Biochemist: The target is the PHD finger protein ALFIN-LIKE, from flowering plants, possibly just one domain of it: MDGGAPYNPRTVEEVFRDFKGRRAGLIKALTTDVEEFYQQCDPEKENLCLYGFPSEQWEVNLPAEEVPPELPEPALGINFARDGMQEKDWLSLVAVHSDVWLLSVAFYFGARFGFDKTDSEGLGMIFNSLSLI

The starting binder is a nanobody of 117 residues: QVQLAESGGGLVQPGGSLRLSCSASGGNFDYMRMGWYRQAPGKQRELVASISSSRSGSTNYADSVKGRFTISRDNVEKRVYLEMNNLKPEDTAVYYCNAQSILGDYWGQGTQVTVSS

Modelled complex:
């Protein structure tokens, strides 16, 4: 635990740990916390996104304004789609978009810290060995 | 870069109250999920309470502290608080402030809370 130090995953293992935490948070939103998640995705509100955090927590919020341009938005506008389909289908849609976002975050960290080809291949192999949401 | 500083820890008798404060500097506080974690000797660090960056301020509490602890935030002063009431010896731990942005995770140095008669 590094008080005051910036959060910078620098190794494949650190990126993998970050990925697993965010994924666990997103899974909670879509499973154990699904009723709360559903209620927060109010179709009458602005464009909302689902975010996952390394702490295994999730948050529904407006699109973050201070993100790097190379990072795509997570499942954006999910609240507008909520009541236009069956809940199970909606949750599957959110899961597919969240998987794309999770991978984008992991590769953002790899690219930012100059992972070599070996590190990048290791990262890909680790993600291929894990079930996406 | 975000820096976090905790204060308000101390020694208190069972049934007593404390208010922890965490000041944040650097970064964009308005977009950070804030939280308090604690770690007792020989135990893993655990979430105590967290509060979202959204205007609704959604909160999450560990079951062991629900009804006794309250997290709140002041976005103007860039502070997060933990009001701890009806303290028990089991609440004895080092309490850590945490800030999470989309791509960042920041921790304070911790403040000791000791509940003992």
């Amino acid at each position: 635990m590094d008080g005051g130090a910036p959060y910078n995953p620098r190794t494949v293992e650190e990126v993998f740990r970050d990925f697993k935490g965010r994924r666990a948070g997103l899974i909670k939103a879509l499973t154990t916390d699904v009723e709360e998640f559903y209620q927060q995705c109010d179709p009458e509100k602005e464009n909302l996104c689902l975010y996952g955090f390394p702490s295994e927590q999730w948050e529904v919020n407006l699109p973050a304004e201070e993100v790097p341009p190379e990072l795509p938005e997570p499942a954006l506008g999910i609240n507008f789609a909520r009541d236009g389909m069956q809940e199970k289908d909606w949750l599957s849609l959110v899961a597919v978009h969240s998987d794309v976002w999770l991978l984008s975050v992991a590769f953002y960290f790899g690219a930012r810290f100059g992972f070599d080809k070996t590190d990048s291949e290791g990262l890909g192999m680790i993600f291929n060995s894990l079930s996406l949401i | 870069q975000v820096q976090l500083a905790e204060s308000g820890g101390g020694l208190v008798q069972p049934g007593g109250s404390l208010r922890l404060s965490c000041s944040a500097s650097g970064g964009n506080f308005d977009y950070m999920r804030m939280g308090w974690y604690r770690q007792a000797p020989g135990k893993q660090r655990e979430l105590v309470a967290s509060i979202s960056s959204s205007r609704s301020g959604s909160t999450n509490y560990a079951d062991s502290v629900k009804g006794r602890f309250t997290i709140s935030r002041d976005n103007v002063e860039k502070r997060v608080y933990l009001e701890m009431n009806n303290l028990k010896p089991e609440d004895t731990a080092v309490y850590y402030c945490n800030a999470q942005s989309i791509l960042g995770d920041y921790w304070g140095q911790g403040t000791q809370v000791t509940v003992s008669s």

How does it sit?

Structural biologist: It has no reliable placement on the target. Every structure and outcome here comes from computation, with no affinity measured. Residues are numbered sequentially along each chain, not by an antibody scheme.

Biochemist: What does p.Gln100Glu do, in the binder's CDR3?

Structural biologist: Without a settled pose, Gln100 has no contacts to assign. The mutation is predicted to be advantageous, and this mutant becomes the working design. Glu100 lies against the target's Phe53 and Pro54 and hydrogen-bonds to both the backbone and side chain of Ser55. A carboxylate is a stronger acceptor than an amide, which may help fix the loop there.

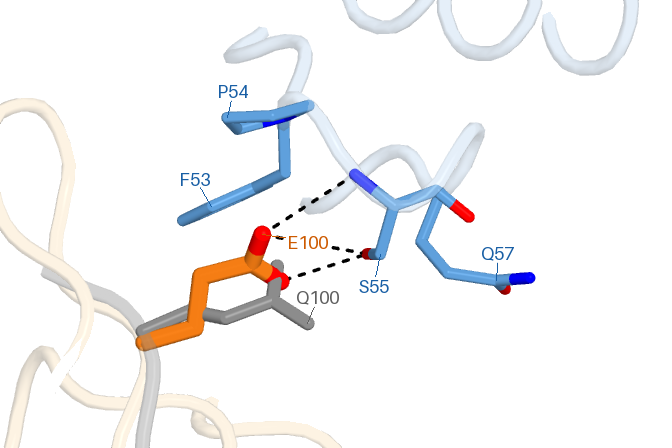
The p.Gln100Glu site, with the old side chain gray, the new one orange, and target residues Phe53, Pro54, Ser55 and Gln57 blue. The close-ups each come from a single predicted structure, whose polar contacts are dashed; a bond that most other predictions lack is treated as absent in the text.

Biochemist: And p.Ser52Trp, in CDR2?

Structural biologist: Ser52 rests against the target's Glu59. Tryptophan is predicted to be severely damaging. The model no longer places the binder reliably, probably because an indole ring cannot fit so close to the target's strand.

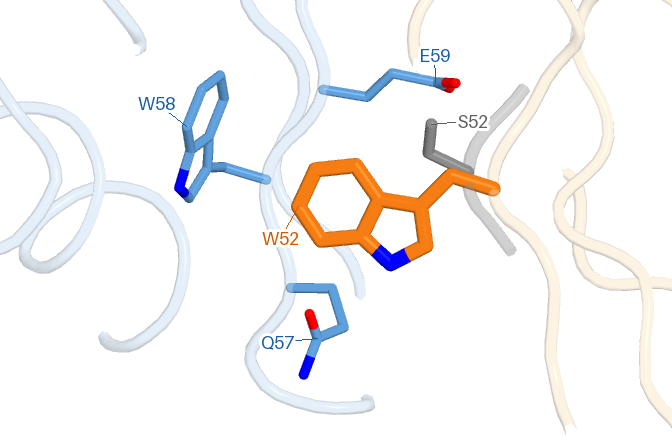
The p.Ser52Trp site with target residues Gln57, Trp58 and Glu59.

Biochemist: What about p.Arg33Ser + p.Ser58Thr?

Structural biologist: Arg33, in CDR1, lies on the target's Phe53, Gln57 and Glu59, forming a salt bridge with the last. Ser58, in CDR2, only grazes the target's Glu36 and Gln40. The pair is predicted to be very damaging, and no dependable pose remains. Serine may cover too little of the surface beneath Arg33, but the two effects cannot be separated.

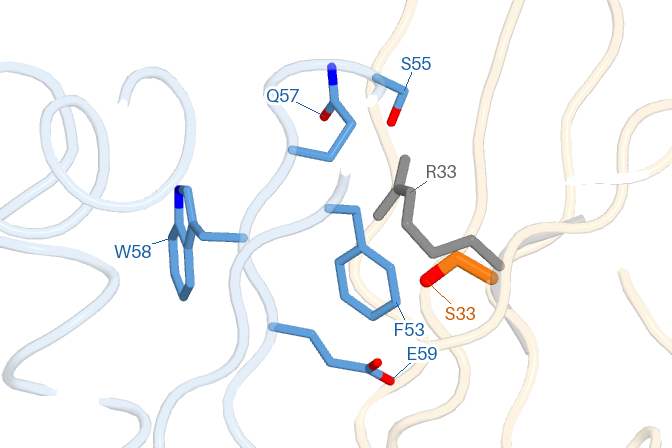
The p.Arg33Ser site with target residues Phe53, Ser55, Gln57, Trp58 and Glu59.

Biochemist: How does p.Asp105Ser fare, in CDR3?

Structural biologist: Asp105 leans on Tyr7, in the target's N-terminal loop. The change is predicted to be tolerated, with no clear gain, so the working design keeps aspartate. Ser105 makes a backbone-to-backbone hydrogen bond with Tyr7, and the binder's Gln109 meets the target's Gly3. The negative charge seems dispensable.

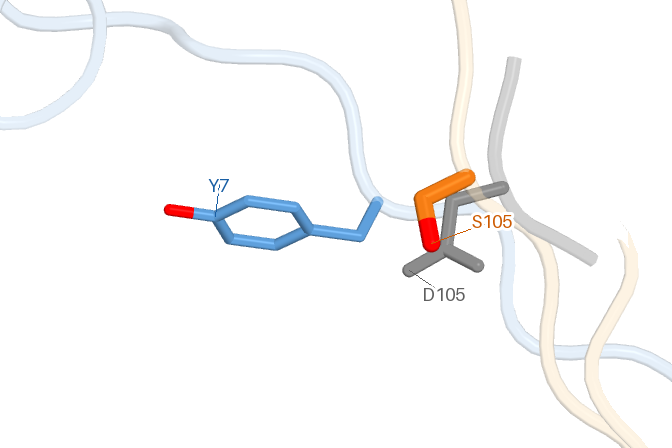
The p.Asp105Ser site with target residue Tyr7.

Biochemist: What happens with p.Glu100Met?

Structural biologist: Glu100 touches the target's Phe53 and Pro54 and holds Ser55 through hydrogen bonds. Methionine is predicted to be highly damaging, leaving the pose uncertain. It has a similar reach but is a poor hydrogen-bond acceptor, which suggests that packing alone is insufficient here.

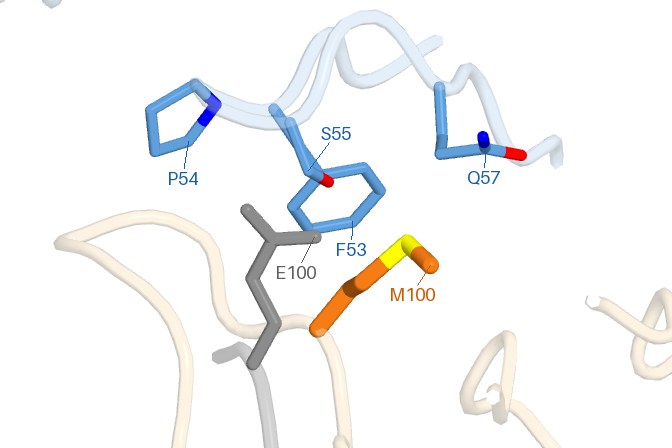
The p.Glu100Met site with target residues Phe53, Pro54, Ser55 and Gln57.

Biochemist: And p.Ser58Arg?

Structural biologist: The binder's Ser58 is just within reach of the target's Glu36 and Gln40. Arginine is predicted to be advantageous and joins the working design. It forms salt bridges with the target's Asp33 and Glu36 and lies against Trp58. A long, positive side chain plausibly suits this acidic patch, which serine is too short to engage well.

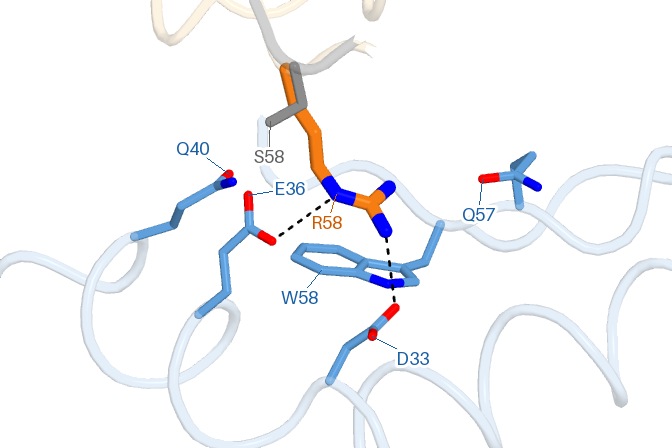
The p.Ser58Arg site with target residues Asp33, Glu36, Gln40, Gln57 and Trp58.

Biochemist: What does p.Asp105Glu do?

Structural biologist: Asp105 still rests on the target's Tyr7. The longer acid is predicted to be tolerated, about level with the working design, and is not kept. Glu105 only brushes Tyr7, and the binder's Ile102 loses contact with the target's Trp101. Neither change seems to matter much.

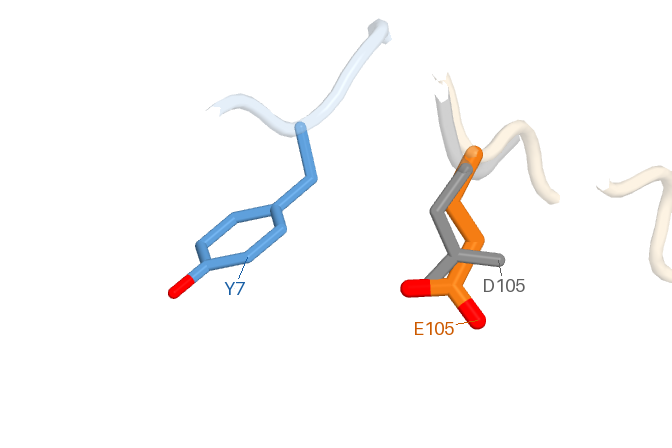
The p.Asp105Glu site with target residue Tyr7.

Biochemist: What about p.Ser53His + p.Ser101Asn?

Structural biologist: Ser53, in CDR2, hydrogen-bonds to the target's Asn61 and, through its backbone, to Glu59. Ser101, in CDR3, skims the target's Phe53. Together the mutations are predicted to be severely damaging, and the binder has no trustworthy placement. Both enlarge a small residue at the interface, so crowding is plausible, though either could be responsible.

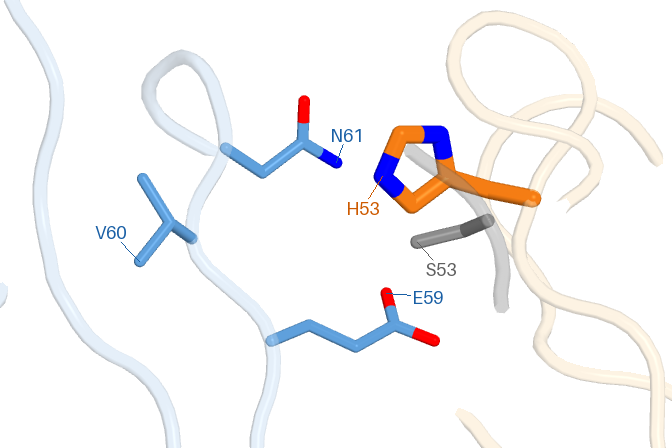
The p.Ser53His site with target residues Glu59, Val60 and Asn61.

Biochemist: And p.Met32Leu + p.Arg33Val, both in CDR1?

Structural biologist: Met32 has no consistent target contact, while Arg33 covers the target's Phe53, Gln57 and Glu59 and is salt-bridged to Glu59. This mutant is predicted to be advantageous, and both mutations carry forward. Leu32 also makes no lasting contact, and Val33 touches the same three residues without the salt bridge.

Elsewhere, the binder's Leu47 gains contact with the target's Ser55 and Glu56, and its Gln44 hydrogen-bonds to Glu13. Binder Ser53 loses its bond to Asn61, and Ile102 is off Trp101. Compact, nonpolar packing may serve better than charge at position 33, but neither mutation can take the credit alone.

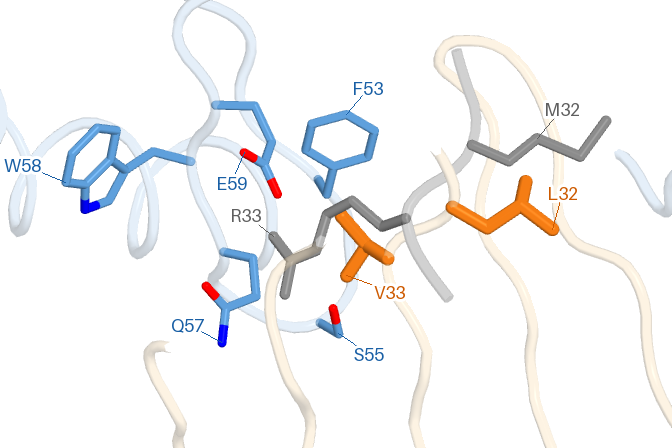
The p.Met32Leu + p.Arg33Val sites with target residues Phe53, Ser55, Gln57, Trp58 and Glu59.

Biochemist: How does p.Arg58Val compare?

Structural biologist: Arg58 now pairs with the target's Asp33 and Glu36, hydrogen-bonds to Gln57 and the backbone of Trp58, and rests on Trp58. Valine is predicted to be damaging. Only the hydrogen bond from its backbone to Gln57 survives, and the binder's Gln44 and Ser56 lose their bonds to Glu13 and Glu36, respectively. Valine presumably lacks both the reach and the charge for this patch.

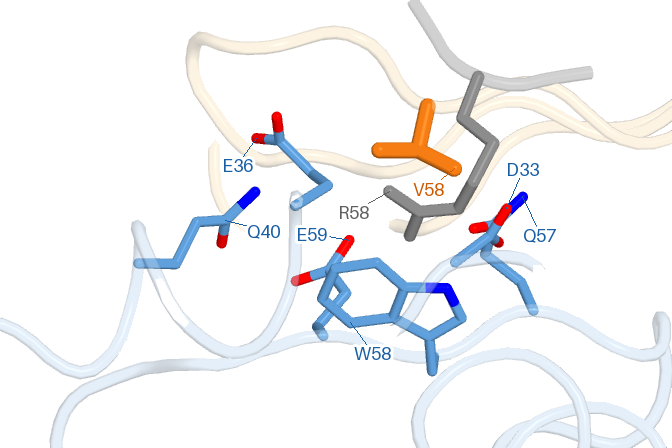
The p.Arg58Val site with target residues Asp33, Glu36, Gln40, Gln57, Trp58 and Glu59.

Biochemist: What happens with p.Ser52Tyr?

Structural biologist: In the working design, Ser52 lightly touches the target's Gln57 and Glu59. Tyrosine is predicted to be very damaging. Its ring lies across the target's Gln57, Trp58 and Glu59, but the pose shifts. Despite new contacts with the target's Asn61 and Glu36, binder Val33 comes off Gln57 and Glu59, and Gln44 loses Glu13. The ring seems to make room by displacing the binder.

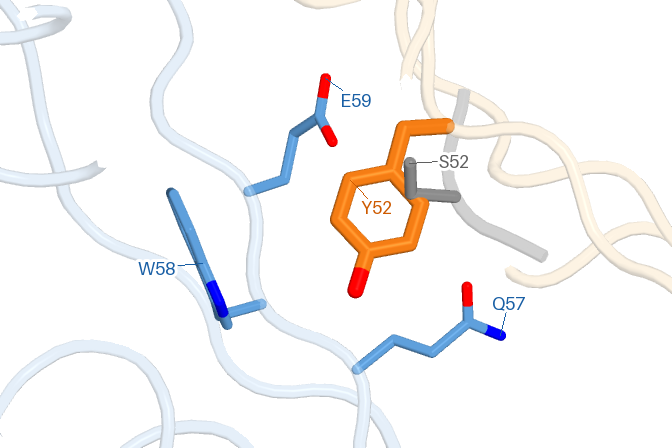
The p.Ser52Tyr site with target residues Gln57, Trp58 and Glu59.

Biochemist: And p.Glu100Trp?

Structural biologist: Glu100 sits against the target's Phe53, Pro54 and Ser55, with its hydrogen bonds to Ser55 intact. The substitution is predicted to be highly damaging. Trp100 still touches Phe53 and Pro54, but those bonds are gone, as is one from the binder's Asn60 to the Ser55 backbone. Extra contact between binder Asp105 and target Tyr7 does not compensate. As with methionine, the likely problem is the missing acceptor.

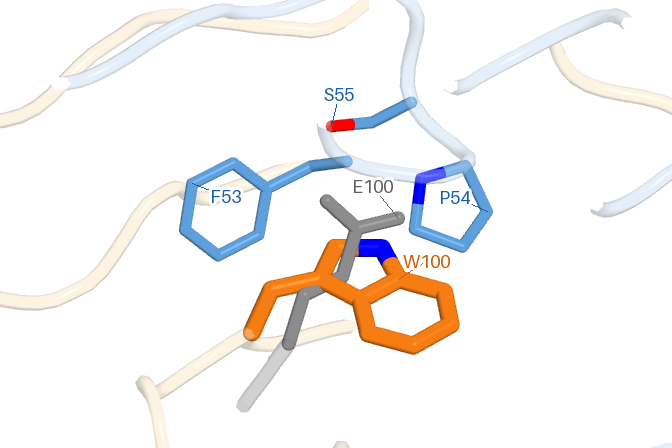
The p.Glu100Trp site with target residues Phe53, Pro54 and Ser55.

Biochemist: What about p.Ser52Lys?

Structural biologist: Ser52 has only that glancing contact with the target's Gln57 and Glu59. Lysine is predicted to be severely damaging, with no convincing pose. Although it might be expected to pair with Glu59, it fares as badly as the aromatic residues, pointing to size as the constraint.

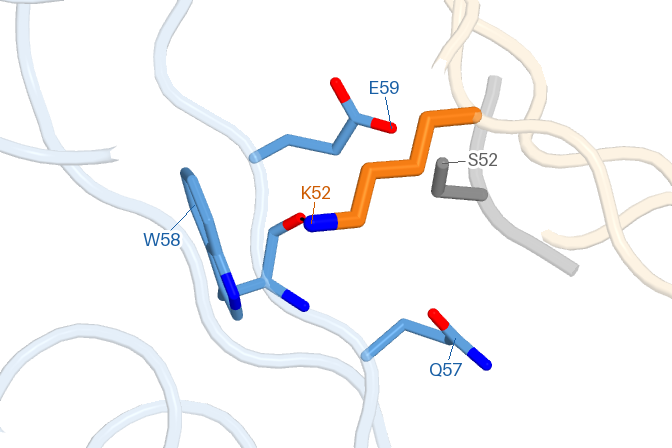
The p.Ser52Lys site with target residues Gln57, Trp58 and Glu59.

Biochemist: What does p.Arg58Tyr do?

Structural biologist: Arg58 links the target's Asp33 and Glu36 with its Gln57 and Trp58. This mutation is predicted to be damaging. Tyr58 touches and hydrogen-bonds to Asp33 and keeps the backbone bond to Gln57, but cannot form salt bridges. The binder's Ser56 also loses its bond to Glu36, and Asn60 its bond to Ser55. Reach without charge appears insufficient.

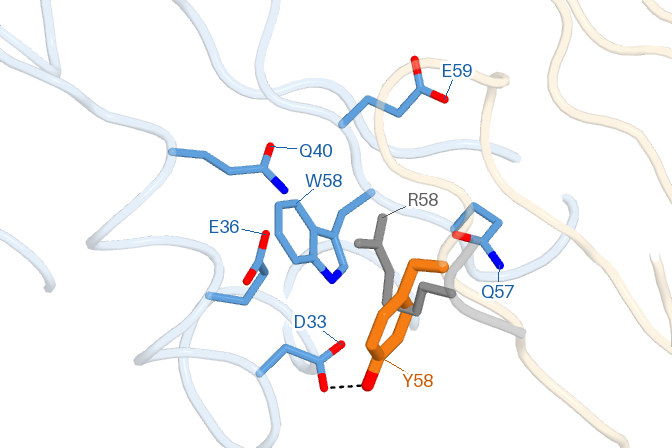
The p.Arg58Tyr site with target residues Asp33, Glu36, Gln40, Gln57, Trp58 and Glu59.

Biochemist: And p.Ser52Gly + p.Arg58Lys?

Structural biologist: Ser52 grazes the target's Gln57 and Glu59, while Arg58 engages both the acidic patch and the strand. The combination is predicted to be damaging. Gly52 just reaches Glu59, and Lys58 keeps both salt bridges but loses the contacts with target Gln57 and Trp58. Binder Tyr31 and Arg55 gain contacts around the target's Asn61, while Gln44 and Leu47 lose theirs. Arginine's extra hydrogen bonds may matter, or glycine may loosen CDR2; this mutant cannot tell us which.

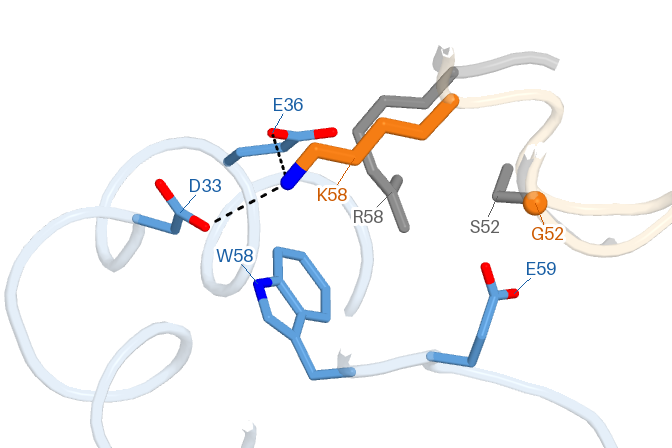
The p.Ser52Gly + p.Arg58Lys sites, with the old binder laid onto the new pose, and target residues Asp33, Glu36, Trp58 and Glu59.

Biochemist: How does p.Asp105Ser fare in the current working design?

Structural biologist: Here Asp105 already makes a backbone-to-backbone hydrogen bond with the target's Tyr7. Serine is predicted to be advantageous and is kept. That bond persists, and the binder's Val2 gains a similar one with the target's Gly4. A small, neutral residue may let the target's N-terminal loop settle, though the contacts do not fully explain why the same mutation made no difference earlier.

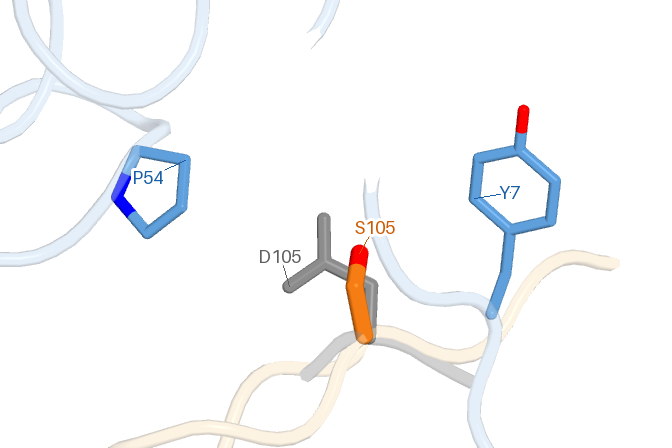
The p.Asp105Ser site with target residues Tyr7 and Pro54.

Biochemist: Which design comes out best overall?

Structural biologist: The one carrying p.Met32Leu + p.Arg33Val + p.Ser58Arg + p.Gln100Glu + p.Asp105Ser: QVQLAESGGGLVQPGGSLRLSCSASGGNFDYLVMGWYRQAPGKQRELVASISSSRSGRTNYADSVKGRFTISRDNVEKRVYLEMNNLKPEDTAVYYCNAESILGSYWGQGTQVTVSS

It is predicted to be far better than the start, with a confidently modelled interface.

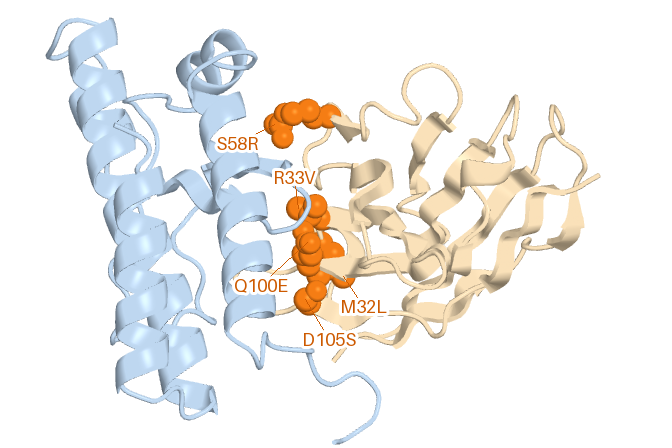
The whole final complex, with the target pale blue, the binder pale orange, and side chains that differ from the start as orange spheres.

Biochemist: So what does this target want from a binder?

Structural biologist: The predictions favor two anchors. One is glutamate at binder position 100, hydrogen-bonding to the target's Ser55. The other is arginine at 58, which in the final model pairs with the target's Glu36 and engages Gln57 and Trp58. Around them, binder Val33, Leu47, Ser50, Ser53 and Asn60 line the target's stretch from Phe53 to Glu59, with Val33 supported only alongside Leu32.

In CDR3, Ile102 packs against the target's Tyr51, Phe53 and Val67, and Leu103 against Pro68, Leu71, Val105 and Tyr108, although neither is varied here. The binder's first two residues, Ser105, Tyr106 and Trp107 hold the target's N-terminal loop, and position 105 needs no charge.

The predictions argue against bulk at 52, hydrophobic replacements at 100, uncharged residues at 58, and enlarging Ser53 and Ser101 together.